The target is an acyl-CoA thioesterase from an unclassified Ignavibacteriota bacterium, possibly just one domain of it.

Target sequence: MIFNTRKHVKPPDLSPSGALMGGVLMEWIDEEASIFVICQLNNNKVVTKYMSEVEFVSPAFRGDIIEIGCELISLGRTSVTLKCLVRVKGTETVIVTIDKIVFVNMDGNGRSKPHGLTMEMLNERSNQQ

Starting minibinder sequence: SNKIEIDFSDMTPEQKRQFFRRNSQVFTDAFIASSNKANAKKGIESTYKRFKKELDEYKKENS

Structure prediction before any mutation:
């Protein structure tokens, strides 16, 4: 799991209940996951096909620094599947888990297109960290 | 299981963002411990169906 994004939960991000707005968090997750895939593919034309096995574990609050982690699960011919974890930095508090987020590589004309990657190619990139 | 699935296959990136923005409270409720997890799942599913119906009507008008 690679945690490339950290967000400081600030007053404008809060719902009236004092918890981080759920829609804001979902957008942050989708953005980080999209960027993760874009960086692997060298293509900024990816779309989220679906999220599955989303589990809402606990809210985040003002002053929390959350970190969003992604991990590659599988590759299809045109698709990339990740899992994601959101946690409070420096704690064991889990905010949300997503077992599968599926992205599709696009050609810019609304059609899916092969990405040409293999697990071996992506593992070589992760070994350089 | 009270885990949720959301299918974005028929949404543009902007429609996906609008889904999250316009329906932020149902997601917030899913995170709050006072909410029944099964009811939170039902709320998100109901909201998704309503949003999809609106998208389908929009697509018919603009196809």
């Amino acid at each position: 799991m690679i945690f490339n994004t950290r967000k400081h939960v600030k007053p404008p991000d809060l719902s009236p209940s004092g918890a981080l707005m759920g829609g804001v968090l979902m957008e942050w997750i989708d953005e980080e996951a999209s960027i993760f895939v874009i960086c692997q593919l060298n293509n900024n034309k990816v779309v989220t096909k679906y999220m599955s096995e989303v589990e809402f574990v606990s809210p985040a609050f003002r002053g929390d620094i959350i970190e969003i982690g992604c991990e590659l699960i599988s590759l299809g011919r045109t698709s990339v599947t990740l899992k994601c974890l959101v946690r409070v930095k420096g704690t064991e508090t889990v905010i949300v888990t997503i077992d599968k987020i599926v992205f599709v590589n696009m050609d810019g004309n609304g059609r899916s297109k092969p990405h040409g990657l293999t697990m071996e190619m992506l593992n070589e990139r992760s070994n350089q960290q | 299981s009270n885990k949720i699935e959301i299918d974005f296959s028929d949404m543009t990136p902007e429609q996906k963002r609008q889904f999250f923005r316009r329906n932020s409270q149902v997601f917030t409720d899913a995170f709050i411990a006072s909410s029944n997890k099964a009811n939170a799942k039902k709320g998100i599913e109901s909201t998704y169906k309503r949003f999809k119906k609106e998208l389908d009507e929009y697509k018919k008008e603009n196809s």

All structures and effects described here come from computation, and none has been measured by experiment.

What happens if the binder takes E5->W and D7->Y in its strand, S9->D in the following loop and T28->H in its first helix? The result is a large predicted loss, and the starting design stays. In that design, E5 rests against target S52, while the binder's S9 and T28 hydrogen-bond to the backbone of target K49 and G22. The mutant cannot be placed reliably on the target, so its contacts are unknown. Histidine may be too bulky to replace threonine so near the target backbone, but no single substitution can be blamed.

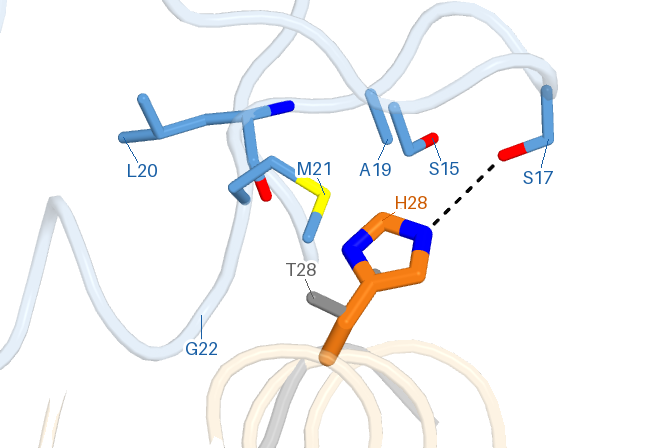
T28->H near target S15, S17 and A19 to G22, with the old side chain gray, the new one orange and the target's residues blue. Dashes in these pictures mark polar contacts in a single prediction; a bond that most other predictions lack is treated as absent in the text.

How does the binder fare with E5->D in the strand and S35->G at the end of the first helix? This pair brings a predicted gain and becomes the best design so far. Where E5 only leaned on target S52, D5 hydrogen-bonds to it and to the backbone of target E53. The shorter side chain plausibly holds its carboxylate nearer these partners. Position 35 makes no lasting contact either way, but nearby binder K37 gains a hydrogen bond to the backbone of target V57, so both substitutions may contribute.

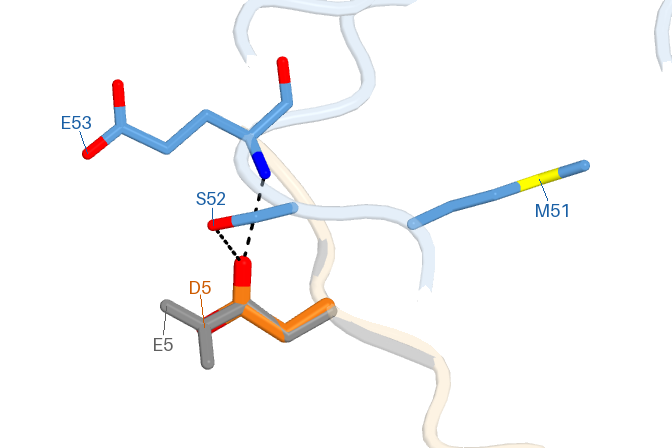
E5->D beside target M51, S52 and E53.

What about N23->S and S34->A in the first helix, together with I44->L and F51->L in the second? They are predicted to stabilize the complex greatly, and all are carried into the new best design so far. S34 had no stable contact, whereas A34 nestles against target F56 and V57, a nonpolar surface that should suit a methyl group. L44 only grazes target F56, which I44 lay against, and binder positions 23 and 51 stay off the interface. Binder P13 also reaches target V47, while binder K37 loses its bond to target F56. Alanine is an appealing explanation, though its share is not isolated.

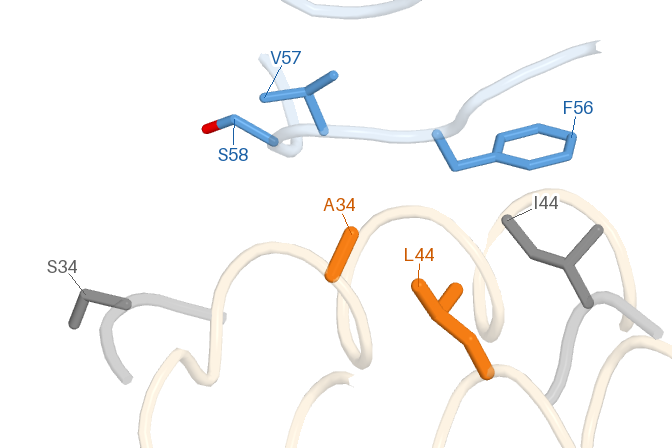
S34->A and I44->L near target F56, V57 and S58, with the old binder laid onto the new pose.

Does it help to combine I4->A in the strand, F20->N and T28->I in the first helix, and L44->D in the second? The combination is predicted to be highly damaging and is dropped. No dependable bound structure emerges, so only the old contacts can guide us. Binder I4 pairs its backbone with target E53 and V54, and binder F20 covers target M26, E27 and D30. Alanine favors strands less, asparagine offers little nonpolar surface, and isoleucine lacks the hydroxyl with which T28 can bond to target G22. Any of these could matter.

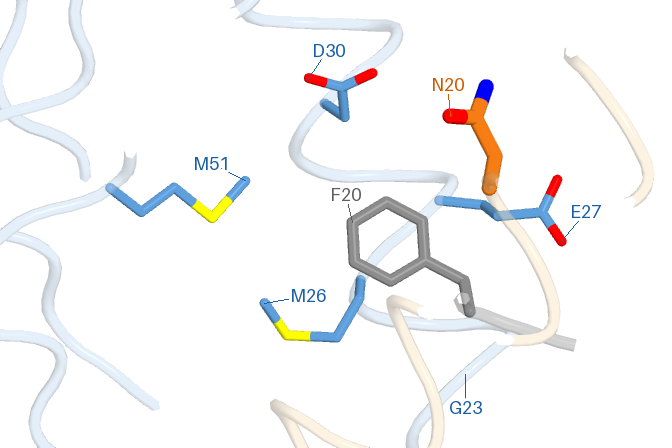
F20->N near target G23, M26, E27, D30 and M51, with the mutant laid onto the earlier design's pose.

Suppose the strand takes I4->V and I6->V, while the helices take K16->A and L44->Q? Affinity is expected to fall sharply, so the best design so far stands. Both valines preserve the backbone pairing with target M51, E53 and V54, and Q44 adds a hydrogen bond to the backbone of target F56. Alanine, however, cannot replace the salt bridge from binder K16 to target D30 or its hydrogen bond to target T48. Losing that long, charged side chain is a likely cost.

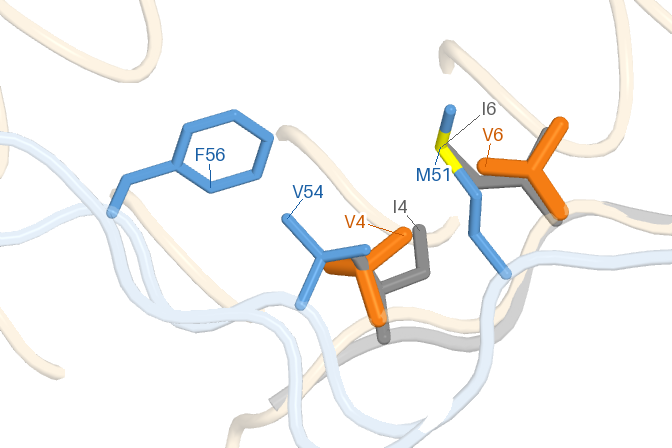
I4->V and I6->V alongside target M51, V54 and F56.

What comes of F20->Y in the first helix and K37->D in the loop after it? A large predicted loss follows, and neither is kept. Y20 retains the phenylalanine's contacts and adds a hydrogen bond to target D30. D37, meanwhile, leaves the interface, giving up the lysine's bond to the backbone of target V57. A carboxylate cannot donate to a backbone carbonyl, which may explain the loss, although the tyrosine could carry its own cost.

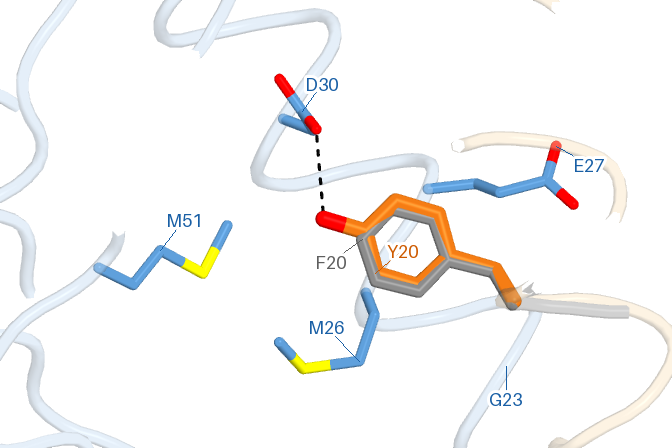
F20->Y among target G23, M26, E27, D30 and M51.

How do K3->R just before the strand, D5->E within it, and the helical substitutions G35->V and Y48->F work together? They are predicted to destabilize the complex severely and are discarded. R3 keeps the lysine's salt bridges to target E53 and D99 and adds one to E55, V35 settles against target S58 and P59, and F48 still meets target F56. Yet E5 loses the aspartate's hydrogen bonds, and binder K37 lets go of target V57. The added contacts apparently cannot make up for this.

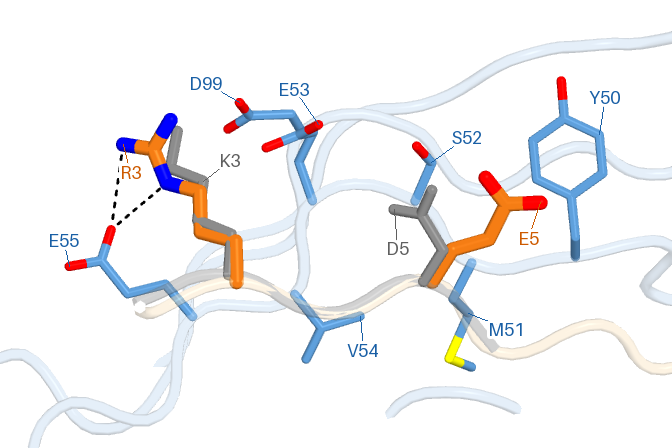
K3->R and D5->E along target Y50 to E55, with target D99.

Next, what of D5->Y in the strand with F20->Q, S24->D and I32->L in the first helix? Here affinity is expected to drop steeply, and the mutant is set aside. Y5 lies against target Y50 and S52 without the aspartate's hydrogen bonds. Q20 still touches target M26 but no longer E27 or D30. D24 keeps the serine's bond to the backbone of target G23, and L32 trades target A19 for P59. The lost polar bonds and thinner cover at position 20 are plausible causes.

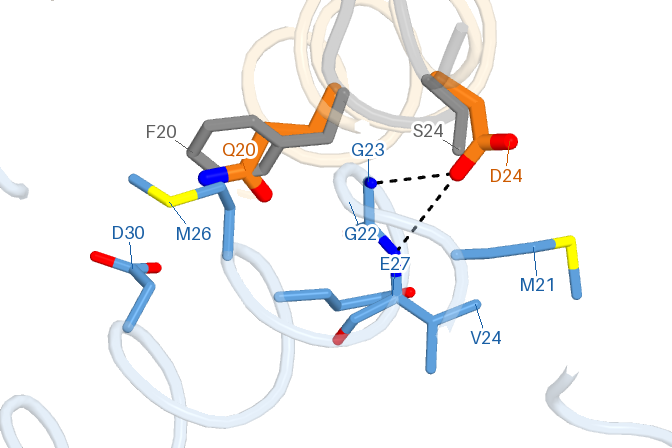
F20->Q and S24->D near target M21 to V24, M26, E27 and D30.

What is the effect of K16->R in the first helix and E54->A in the second? They are predicted to be tolerated, with no clear change, so the best design so far is retained. R16 reproduces the lysine's salt bridge to target D30 and hydrogen bond to target T48, while binder position 54 has no regular partner before or after. Either long, positive side chain seems able to serve this site.

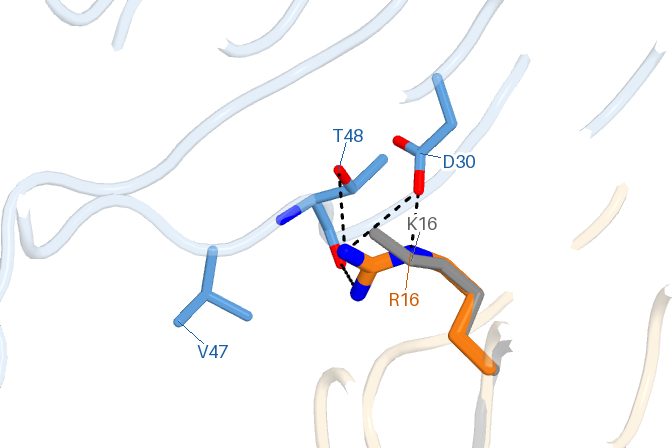
K16->R beside target D30, V47 and T48.

And if K3->R, ahead of the strand, is paired with F20->W in the first helix? The prediction is a heavy loss, and the pair is left behind. R3 again adds a salt bridge to target E55. W20 keeps target M26 and E27 but exchanges D30 for M51, while binder P13 and K37 lose their hold on target V47 and V57. The larger ring may shift the helix, though arginine cannot be cleared of blame.

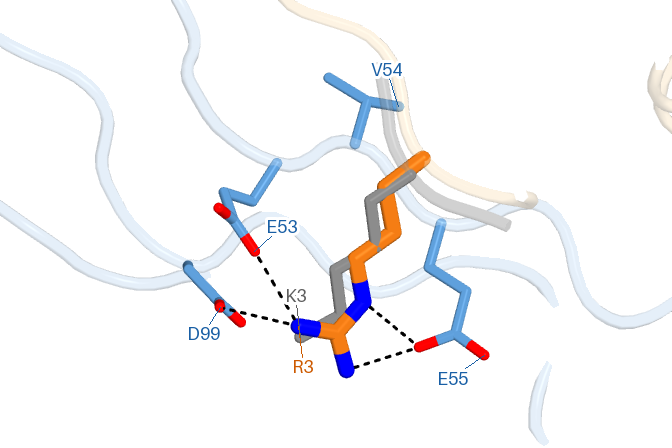
K3->R facing target E53, V54, E55 and D99.

Where do F31->Q and G35->M, both in the first helix, lead? This mutant is expected to reduce affinity drastically and goes no further. Binder F31 fills a largely nonpolar site formed by target G22, L25, F56, S58, P59, I95 and V96, whereas Q31 makes no sustained contact. M35 reaches target P59, but binder K3 loses its bridge to target D99. A flexible, polar side chain is probably a poor replacement for the ring.

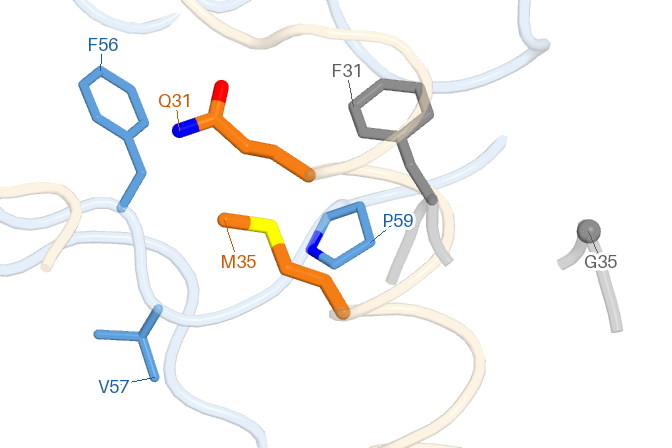
F31->Q and G35->M near target F56, V57 and P59, with the old binder laid onto the new pose.

How does the complex respond to I4->V in the strand, F31->Y and A34->G in the first helix, and Y48->S in the second? It is predicted to be strongly destabilized, so none is adopted. V4 preserves the strand pairing. Y31 hydrogen-bonds to the backbone of target L20 but loses target I95 and V96. G34 merely brushes target F56 and V57, and S48 gives up the tyrosine's contact with target F56. Together these probably leave the nonpolar patch less well covered.

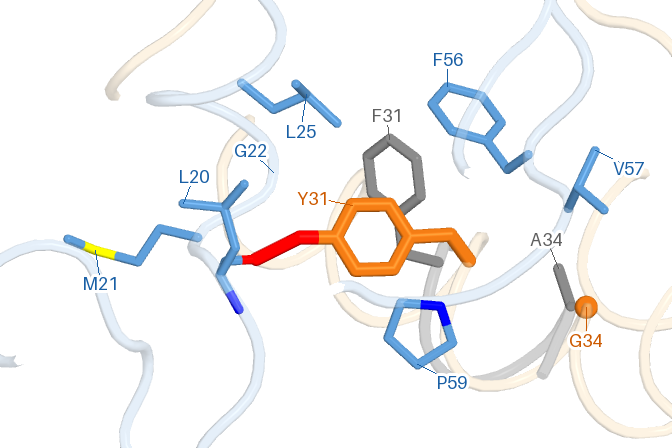
F31->Y and A34->G near target L20 to G22, L25, F56, V57 and P59.

Consider K3->R before the strand with S24->T, T28->I and A34->Q along the first helix: what follows? The set is predicted to be very damaging and is not retained. R3 bridges target E53, E55 and D99, but T24 and I28 now lean on target M21 in place of the former hydrogen bonds to the backbone of target G23 and G22. Q34 loses the alanine's contacts with target F56 and V57. This closely fitting helix face seems to have little room for larger side chains.

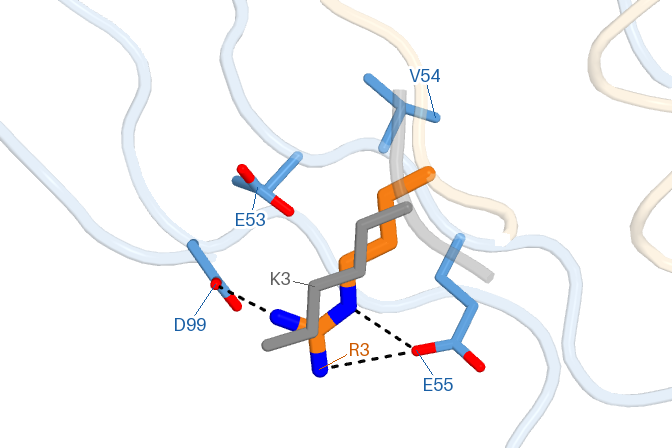
K3->R next to target E53, V54, E55 and D99.

What do K3->E before the strand and G35->P at the end of the first helix do? They give a large predicted loss and are not carried forward. E3 forfeits the lysine's salt bridges and puts negative charge beside target E53 and E55, where repulsion is likely. P35 makes closer contact with target S58 and P59 than glycine did, but proline may also distort the helix end.

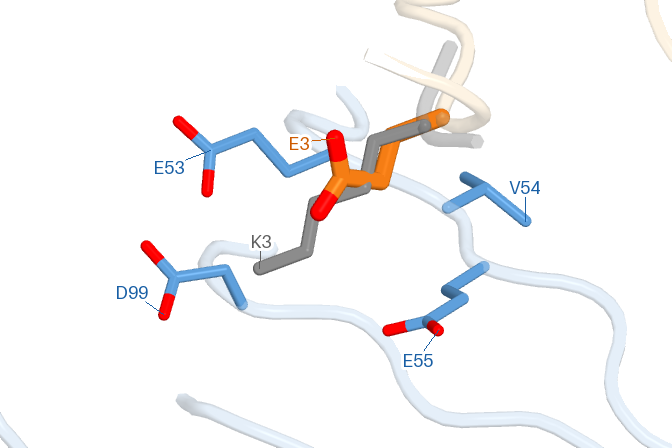
K3->E near target E53, V54, E55 and D99.

What if the strand takes D5->E, the first helix F31->G and G35->S, and the second E54->A? Much lower affinity is expected, leaving the best design so far in place. E5 bonds to target S52 but loses the bond to E53 and sits near that residue's like charge. S35 touches target S58, and A54 stays off the interface. G31 only skims the site that phenylalanine filled, and that vacancy is probably the main cost.

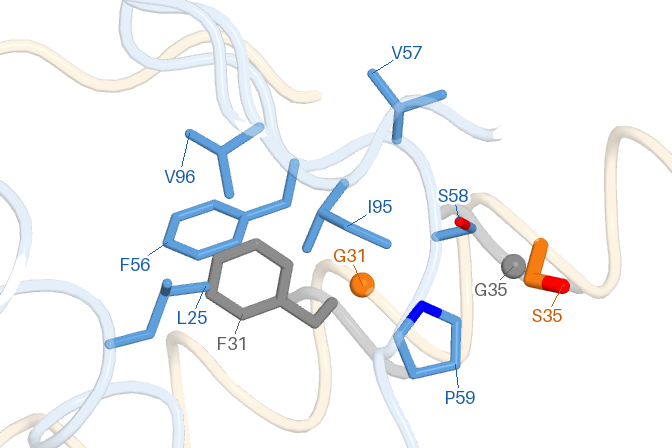
F31->G and G35->S near target L25, F56 to P59, I95 and V96.

How about F8->L just after the strand and I32->N in the first helix? The predicted effect is neutral, and the best design so far is unchanged. L8 keeps the backbone bond to target K49 and the contact with M51, although it no longer lies against target T48, K49 and Y50. N32 replaces a contact with target A19 by a hydrogen bond to target S17. These positions may be forgiving, or the two effects may cancel.

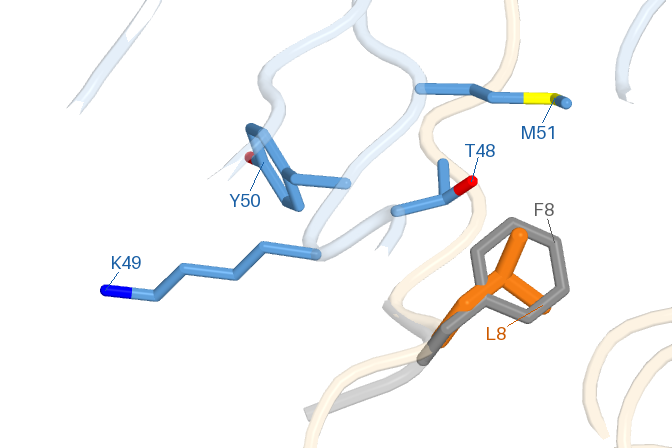
F8->L beside target T48 to M51.

What results from D5->M and D7->Q, both in the strand? The complex is predicted to be far less stable, and this mutant is passed over. Q7 rests on target Y50, which D7 hardly reached. M5 lies against target Y50 and S52 but lacks the aspartate's hydrogen bonds to S52 and E53. As with tyrosine at position 5, extra surface contact appears to be poor compensation.

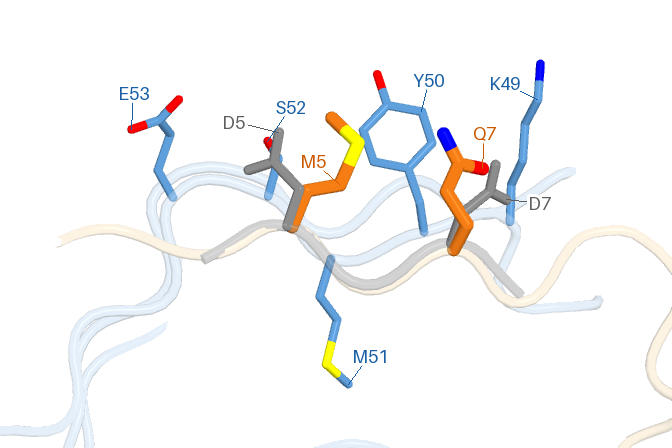
D5->M and D7->Q along target K49 to E53.

The best design overall carries E5->D, N23->S, S34->A, S35->G, I44->L and F51->L. It shows a large predicted gain over the start, with a confidently modelled interface.

Final sequence: SNKIDIDFSDMTPEQKRQFFRRSSQVFTDAFIAAGNKANAKKGLESTYKRLKKELDEYKKENS

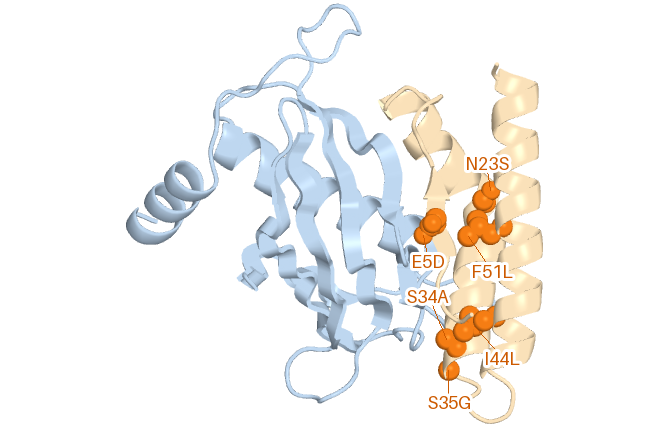
The whole final complex, with the target pale blue, the binder pale orange and side chains that differ from the start as orange spheres.

What, then, does this target want? The predictions favor a binder strand and adjoining loop paired with the backbone of target K49 to V54, with a short aspartate at position 5 bonding to target S52 and E53. They favor positive charge at binder position 3, facing target E53 and D99, and lysine or arginine at 16, facing target D30. Along the first helix, they favor phenylalanine at 20 and 31, small hydroxyl side chains at 24 and 28, alanine at 34 and glycine at 35. Binder F27 and Y48 help cover target F56, and binder K37 bonds to the backbone of target V57.

The predictions argue against acids at binder positions 3 and 37, trading the hydrogen bonds at 5, 24 or 28 for bulk, and shrinking or adding polarity to the rings at 20 and 31. Since every mutant combines substitutions, these preferences remain inferences, but an added contact repeatedly fails to rescue a design that loses established ones.